A phenylalanine on one helix of the target, a GCN5-related N-acetyltransferase, stood out in this site, with aromatic side chains from the starting binder gathered around it. That binder was a helical, 66-residue minibinder whose C-terminal tail ran along the target's strands and loops.

Target sequence: MDFSYKYITGDCLSSAELYTILMLRSEVFVVEQNCVYQDIDGEDLSQLTTHVICYSQDKKVAAYSRILYQHTSETGLAKIGRVIVQKKFRGLRLGSSLLQHSIDQIKQEKSANTITGMKLSAQSHLAKFYGALGFTSVGDVYDEDGIPHIDMISDLS

Starting binder: MSAEEILELIEEVKKLLEEKKFKEALKLSIKTAEEAFEYYDKTGDKEIANKFWELMISSPGMSIKR

This is the structural model for those sequences.
């Protein structure tokens, strides 16, 4: 089964693409996880936001992530979040593929921007897995919805 | 813990997630992560740890903050 990746900045989204992304995030984060939170947070339409979309061969969205560059002028750090593998596409190593493609996209943007690194927030018991990708824990463990998390940074300088 | 026993833990985490027993899945995932890393540290074989990590990163809310 073949997959393809598309990278779309928030200001270049078609209405159909935006609707599809928000429908997916609602389905997975709100309905599947049974979690009430402000998923549509005002960041999705910015030229400083990149949507990473993995399409299946039959053009269904199989995986998704969001890269935020809004704070790179202050911190130098691009933030990866909203990581999704669609339920019917789980078990195909798309989570690892999606993360690697997101990282590679940030590296491509580094040459044209003030980006010095990238950041994600991980459940703390999984922090060692991200070490193999060059991420290091920073700051203190903090609680998010009853689950310990830690911020992790990879230096690209 | 043996490779087979860790693989059984991974399957149990997967079943708990499918049943939407998220608190139980979290508790078991903590133990499973410890065992998977210890196995990798002792043997140099990272396939079990990679299998567990793929389950976690593919399961919404089980690895990276939304």
């Amino acid at each position: 089964m073949d997959f393809s990746y598309k990278y779309i900045t928030g200001d270049c989204l078609s209405s159909a693409e935006l609707y599809t992304i928000l429908m997916l995030r609602s389905e997975v984060f709100v309905v599947e996880q049974n979690c009430v939170y402000q998923d549509i947070d005002g960041e999705d339409l910015s030229q400083l936001t990149t949507h990473v979309i993995c399409y299946s061969q039959d053009k269904k969205v199989a995986a998704y992530s969001r890269i935020l560059y809004q704070h790179t002028s202050e911190t130098g750090l691009a933030k990866i979040g909203r990581v999704i593998v669609q339920k019917k596409f789980r078990g195909l190593r798309l989570g690892s593929s999606l993360l690697q493609h997101s990282i590679d996209q940030i590296k491509q943007e580094k040459s044209a921007n003030t980006i010095t690194g990238m950041k994600l927030s991980a459940q703390s018991h999984l922090a060692k897995f991200y070490g193999a990708l060059g991420f290091t824990s920073v700051g203190d463990v903090y609680d998010e919805d009853g689950i310990p998390h830690i911020d992790m940074i990879s230096d690209l300088s | 813990m043996s490779a087979e026993e860790i693989l059984e833990l991974i399957e149990e985490v997967k079943k708990l997630l499918e049943e939407k027993k998220f608190k139980e899945a979290l508790k078991l995932s903590i133990k499973t992560a410890e065992e998977a890393f210890e196995y990798y540290d002792k043997t140099g074989d990272k396939e079990i740890a990679n299998k567990f990590w793929e389950l976690m990163i593919s399961s919404p809310g089980m690895s990276i903050k939304r």

The structures and all changes in binding described here came from computation, not from experiment. The phenylalanine was target Phe129, and binder Phe37, Phe52 and Trp53 lay against it. Each design was compared with the baseline, meaning the best sequence up to that point.

Ser58 to Thr, in the binder's third helix, came out behind in the prediction. Like serine, threonine touched target Val85 and hydrogen bonded through its backbone to target Arg90, and it added packing against that arginine. Farther along, however, binder Ser63 and Lys65 lost their backbone pairing with target Gln123 and Ser121. The extra methyl may have nudged the tail out of place.

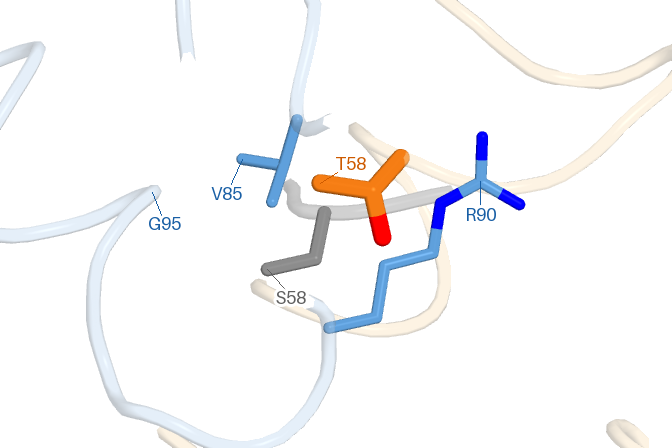
Binder Ser58 to Thr, with the old side chain in gray, the new one in orange, and target Val85, Arg90 and Gly95 in blue. Throughout, dashed lines are the polar contacts of just the one model drawn; the text counts only contacts that most of the models share.

Phe37 to Trp, in the second helix, gave a better predicted binder and became the baseline. Both rings rested on target Lys128 and Phe129. A larger indole can cover more of a lysine's aliphatic stem and a neighboring ring, which plausibly explained the gain, although the partners were the same and some contacts shifted elsewhere.

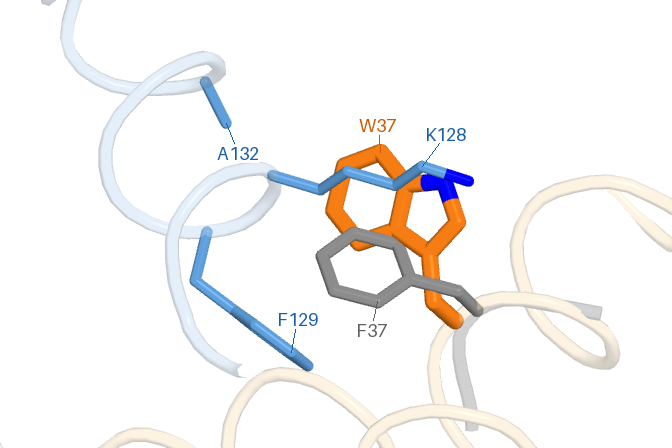
Binder Phe37 to Trp beside target Lys128, Phe129 and Ala132.

With Glu54 to Ser, in the third helix, the modelled interaction got much weaker. Glutamate had lain against target Arg93 and hydrogen bonded to the backbone of target Leu94, Gly95 and Ser96, as well as the Ser96 side chain. Backbone NH groups at the start of a helix make a natural seat for a carboxylate. Serine, short and neutral, made none of those bonds and only grazed Arg93.

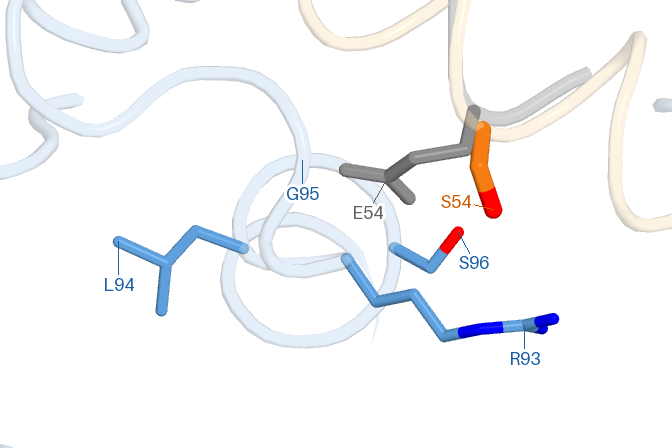
Binder Glu54 to Ser with target Arg93, Leu94, Gly95 and Ser96.

Met56 to Phe, in the same helix, produced a large predicted loss. Either side chain contacted target Leu126, but with phenylalanine the binder shifted on the target. Binder Glu54 lost its bond to the target's Ser96 side chain, and binder Ser58 and Pro60 left target Val85 and Val28. The rigid ring probably could not fit where flexible methionine had.

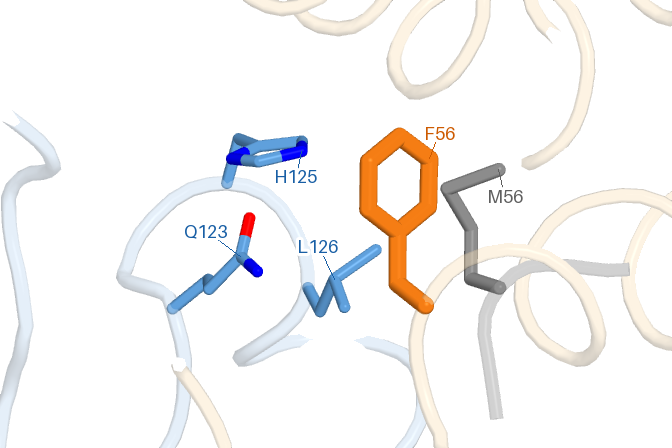
Binder Met56 to Phe near target Gln123, His125 and Leu126.

Glu54 to Ile was expected to reduce affinity. Isoleucine preserved the packing against target Arg93 but could not hydrogen bond to the target's Leu94 to Ser96 stretch. That retained packing may be why it cost less than serine, while both results pointed to the value of the carboxylate.

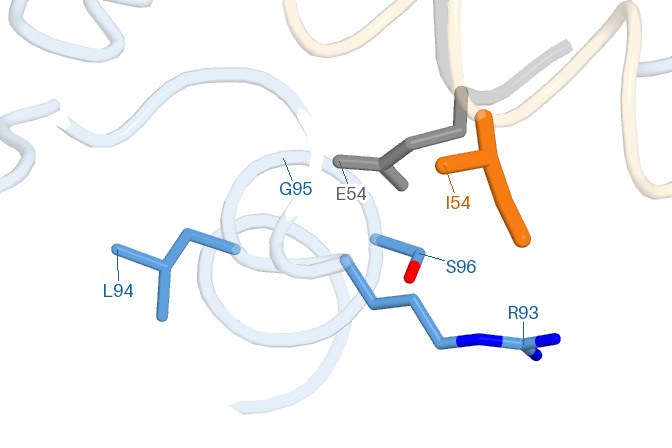
Binder Glu54 to Ile with target Arg93, Leu94, Gly95 and Ser96.

Ala49 to Val, earlier in the third helix, made a poorer predicted binder. Alanine only brushed target Phe129, and valine did no more, while binder Phe52 lost contact with target Leu126. A branched side chain, less comfortable in a helix than alanine, may have disturbed its neighbors without adding useful packing.

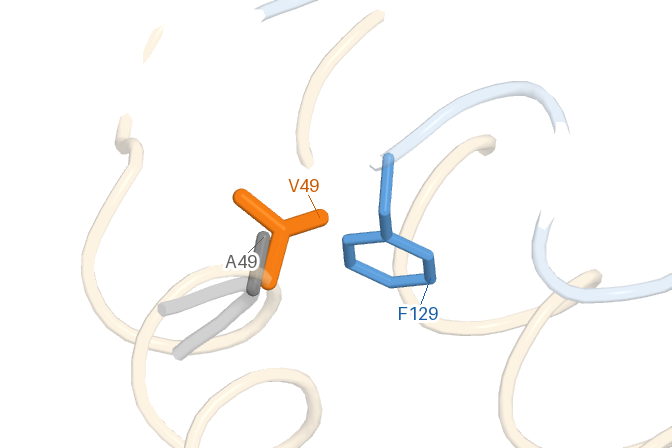
Binder Ala49 to Val next to target Phe129.

Lys65 to Ser, in the tail, left predicted binding about level, and the baseline kept its lysine. Serine maintained the packing and backbone pairing with target Ser121, and a hydrogen bond replaced the salt bridge to target Glu144. The positive charge therefore seemed dispensable in this arrangement of the tail.

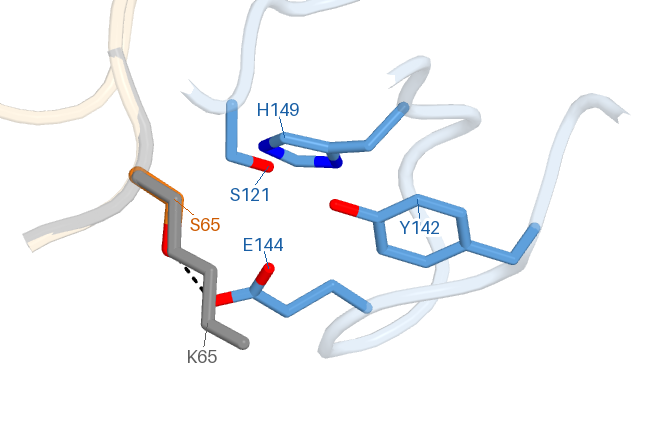
Binder Lys65 to Ser among target Ser121, Tyr142, Glu144 and His149.

Met62 to Leu, also in the tail, weakened the modelled interaction. Methionine had made only glancing contact with target Gln123 and Leu126, whereas leucine packed against Gln123 and formed a backbone hydrogen bond to it. Locally that looked like an improvement, so the contacts did not explain the loss.

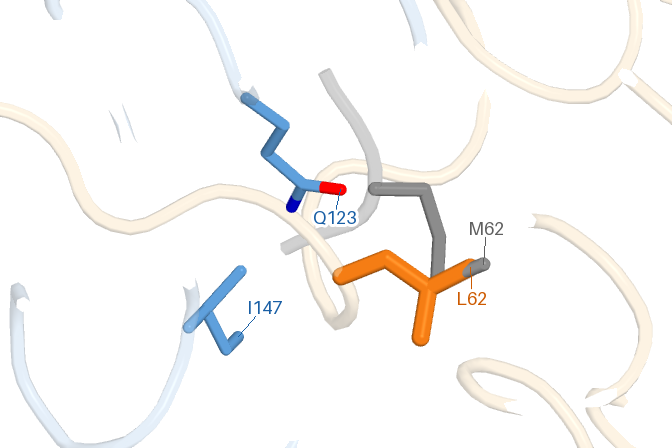
Binder Met62 to Leu with target Gln123 and Ile147.

Ile64 to Arg came out far behind in the prediction. This tail isoleucine had nestled against target Val83 and Tyr130. Arginine lay instead by target Phe29, Cys35, Tyr37 and Arg82, with a backbone hydrogen bond to Arg82, and the binder changed position. Binder Glu54 and Ser58 lost bonds to target Leu94 and Arg90. The largely nonpolar spot apparently could not house a long, charged side chain.

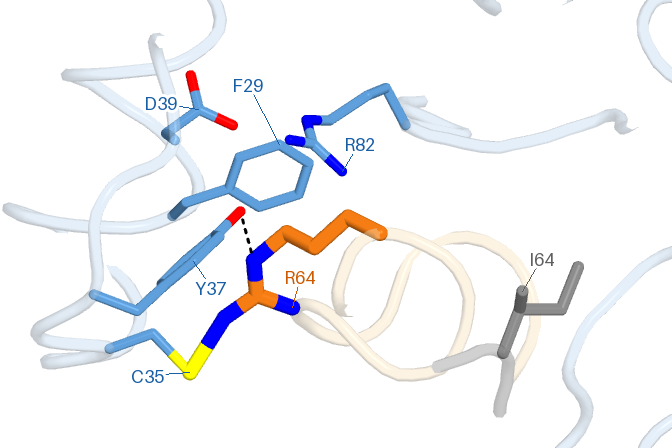
Binder Ile64 to Arg, with the old binder laid onto the new pose, near target Phe29, Cys35, Tyr37, Asp39 and Arg82.

Trp53 to Met, in the third helix, brought a predicted gain and joined Trp37 in the baseline. In the preceding baseline, tryptophan had touched target Leu126, Phe129 and Tyr130. Methionine held on to Phe129 and Tyr130, and binder Ala49 now settled against Phe129 too. A slimmer, more adaptable hydrophobic side chain may have let the helix sit more snugly.

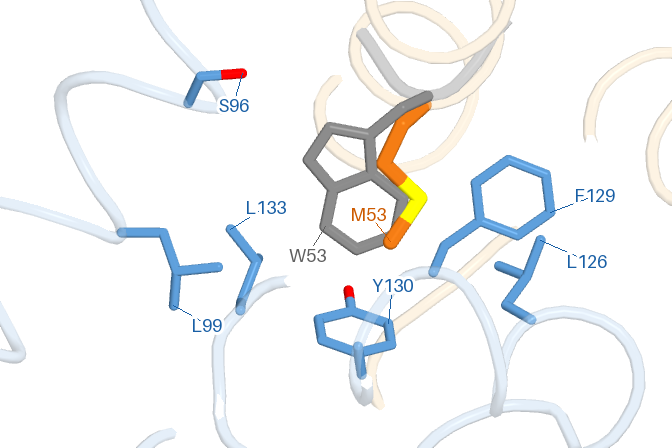
Binder Trp53 to Met among target Ser96, Leu99, Leu126, Phe129, Tyr130 and Leu133.

Ser58 to Val was expected to reduce affinity sharply. Valine packed against target Val85 and Arg90 but lacked serine's backbone hydrogen bond to Arg90, and binder Lys65 lost its salt bridge to target Glu144. Threonine and valine both branch at the beta carbon, so this position seemed to prefer something small and unbranched. Threonine had kept the Arg90 bond, perhaps softening its penalty.

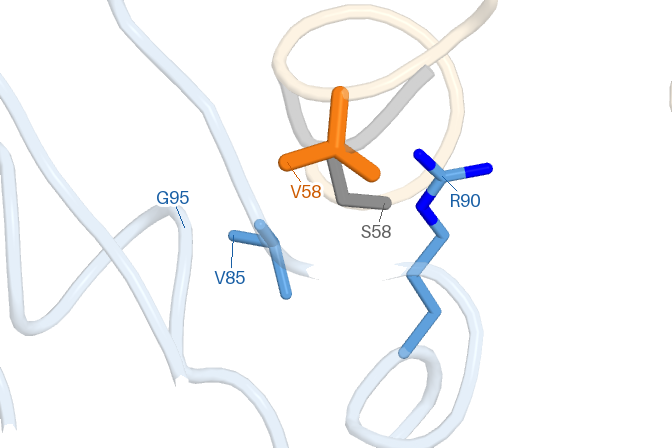
Binder Ser58 to Val beside target Val85, Arg90 and Gly95.

Pro60 to Lys, just past the third helix, gave a much poorer predicted binder. Proline had sat against target Val28, Glu32 and Gln33. Lysine packed only against Gln33, though it gained hydrogen bonds to that residue and the backbone of target Asn34. The tail also lost its backbone pairing with target Ser121 and Gln123, suggesting that proline's rigidity had helped steer it.

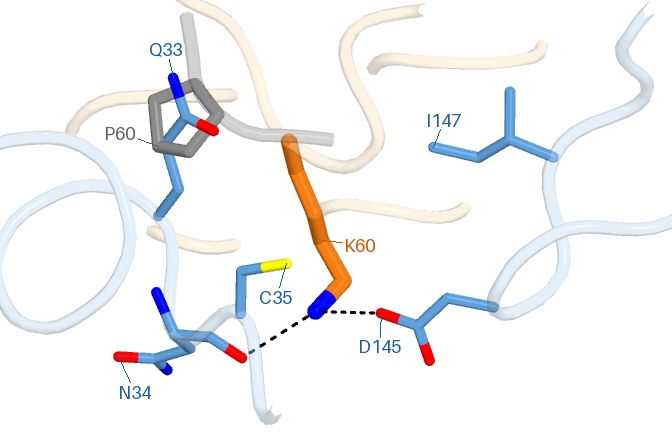
Binder Pro60 to Lys, with the old binder laid onto the new pose, near target Gln33, Asn34, Cys35, Asp145 and Ile147.

After Met62 to Arg, the modelled interaction was far weaker. Where methionine had skimmed target Gln123 and Leu126, arginine skimmed a wider area, including target Glu144 and Asp145, without forming a salt bridge. Binder Arg66 lost its hydrogen bond to target Gln33 and its backbone pairing with target Arg82. A charge with no firm partner probably unsettled the tail.

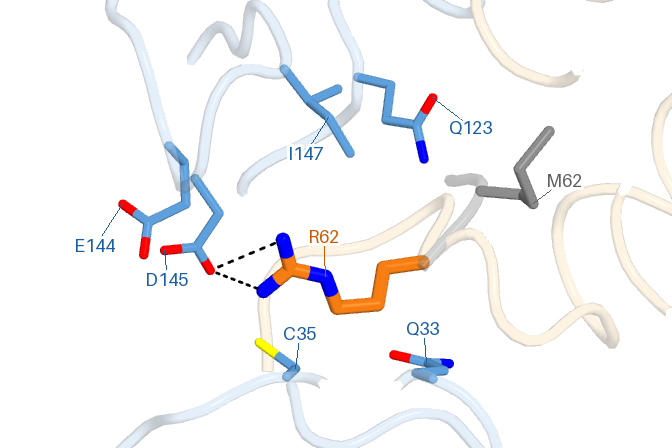
Binder Met62 to Arg among target Gln33, Cys35, Gln123, Glu144, Asp145 and Ile147.

Phe52 to Leu, in the third helix, led to a large predicted loss. The ring had spanned target Leu126 and Phe129, but leucine reached only Phe129, and binder Trp37 slipped off target Ala132. Hydrophobicity alone appeared insufficient here without the reach and flat face of phenylalanine.

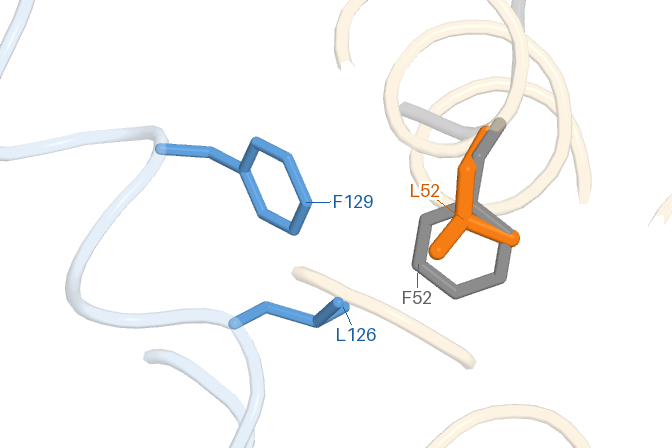
Binder Phe52 to Leu beside target Leu126 and Phe129.

Met62 to Asp fell far behind the baseline in the prediction. Like methionine, aspartate made only faint contacts, in its case with target Gln33, Val83, Gln123 and Tyr130. Next door, binder Ser63 lost its hydrogen bonds to target Gln123 and Tyr130. As with arginine, the likely cost was drawing a charge out of water with little in return.

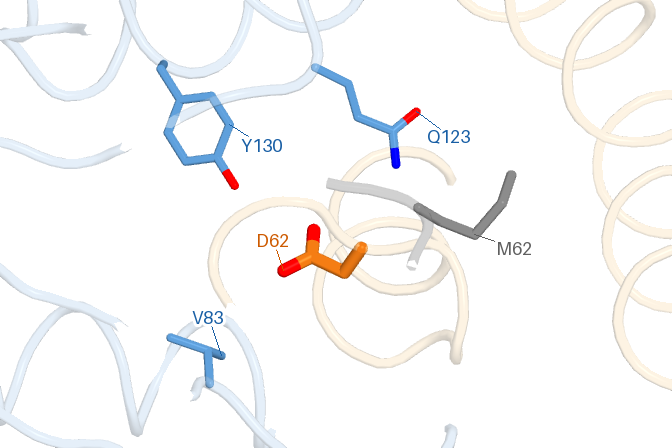
Binder Met62 to Asp near target Val83, Gln123 and Tyr130.

Pro60 to Thr was expected to lower affinity. Proline's packing against target Val28, Glu32 and Gln33 gave way to light contact with target Gln33 and Gln123. Binder Gly61 and Ser63 also lost hydrogen bonds to target Gln123 and Tyr130, respectively. Both replacements of proline thus disturbed bonds downstream, consistent with a role in shaping the tail.

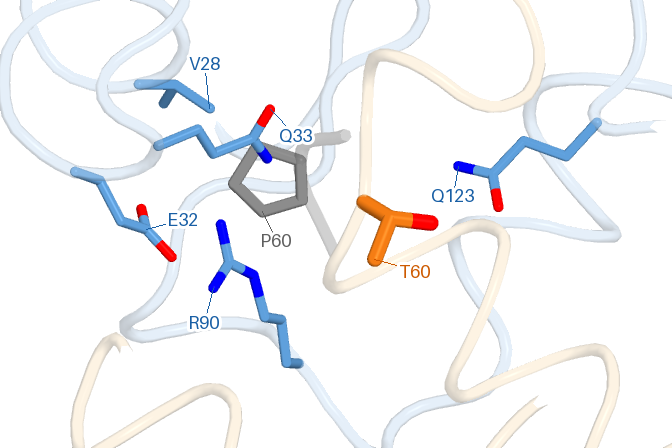
Binder Pro60 to Thr with target Val28, Glu32, Gln33, Arg90 and Gln123.

Met62 to Phe came out ahead in the prediction and was kept. Unlike the loosely placed methionine, phenylalanine packed against target His125 and Ile147, and its backbone hydrogen bonded to target Gln123. Leucine had made that bond too, so the ring's packing was the likelier source of the gain. The tail also rearranged, which may have contributed: binder Ser63 traded its bond to target Tyr130 for one to the backbone of target Val83, and binder Lys65 stopped pairing with target Ser121.

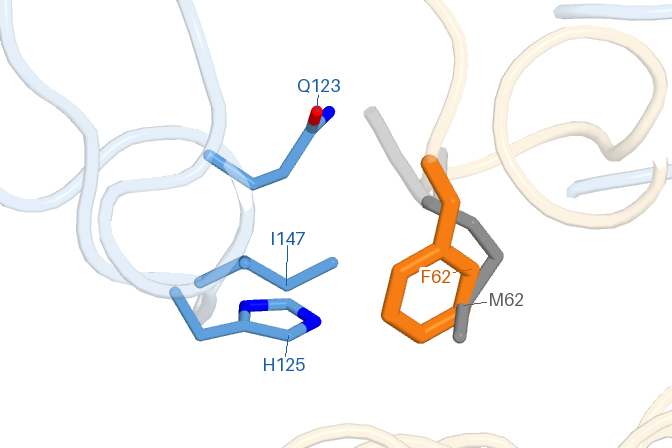
Binder Met62 to Phe beside target Gln123, His125 and Ile147.

The best design overall combined three mutations: Phe37 to Trp, Trp53 to Met and Met62 to Phe. It was a far better predicted binder than the starting sequence, and its interface was modelled with confidence.

Final binder: MSAEEILELIEEVKKLLEEKKFKEALKLSIKTAEEAWEYYDKTGDKEIANKFMELMISSPGFSIKR

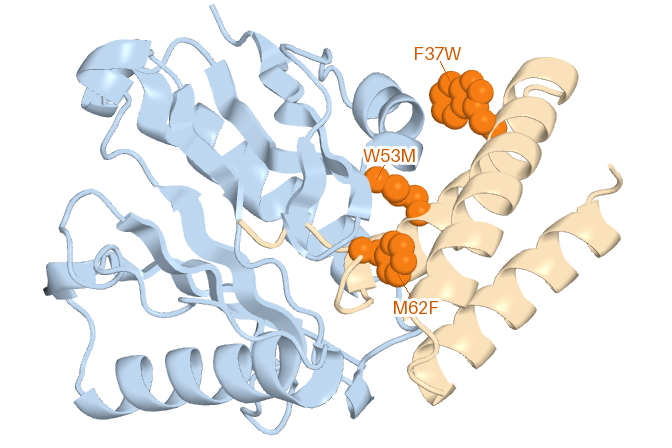
The whole final complex, with the target in pale blue, the binder in pale orange, and the side chains that differ from the start as orange spheres.

For this target, the predictions favored well-fitted hydrophobic side chains around its Leu126, Phe129 and Tyr130. On the binder, that meant a large aromatic at 37, phenylalanine at 52, flexible methionines at 53 and 56, and a small alanine at 49. They also favored binder Glu54 as a polar anchor on the target's Leu94 to Ser96 backbone, with a small serine at binder position 58 beside target Val85 and Arg90.

In the binder's tail, the preferred residues were Pro60 against the target helix bearing Val28 and Gln33, an aromatic at 62 reaching target His125 and Ile147, and nonpolar Ile64 against target Val83 and Tyr130. Binder position 65 tolerated serine, but that was before the tail rearranged and Lys65 came to form a salt bridge with target Asp145, so the tolerance may not carry over.

The predictions argued against charges at binder positions 62 and 64, beta branching at 49 or 58, a rigid ring at 56, trimming Phe52, and giving up Glu54 or Pro60. Several of these mutations gained local contacts while breaking others farther away, so each was best judged across the whole interface.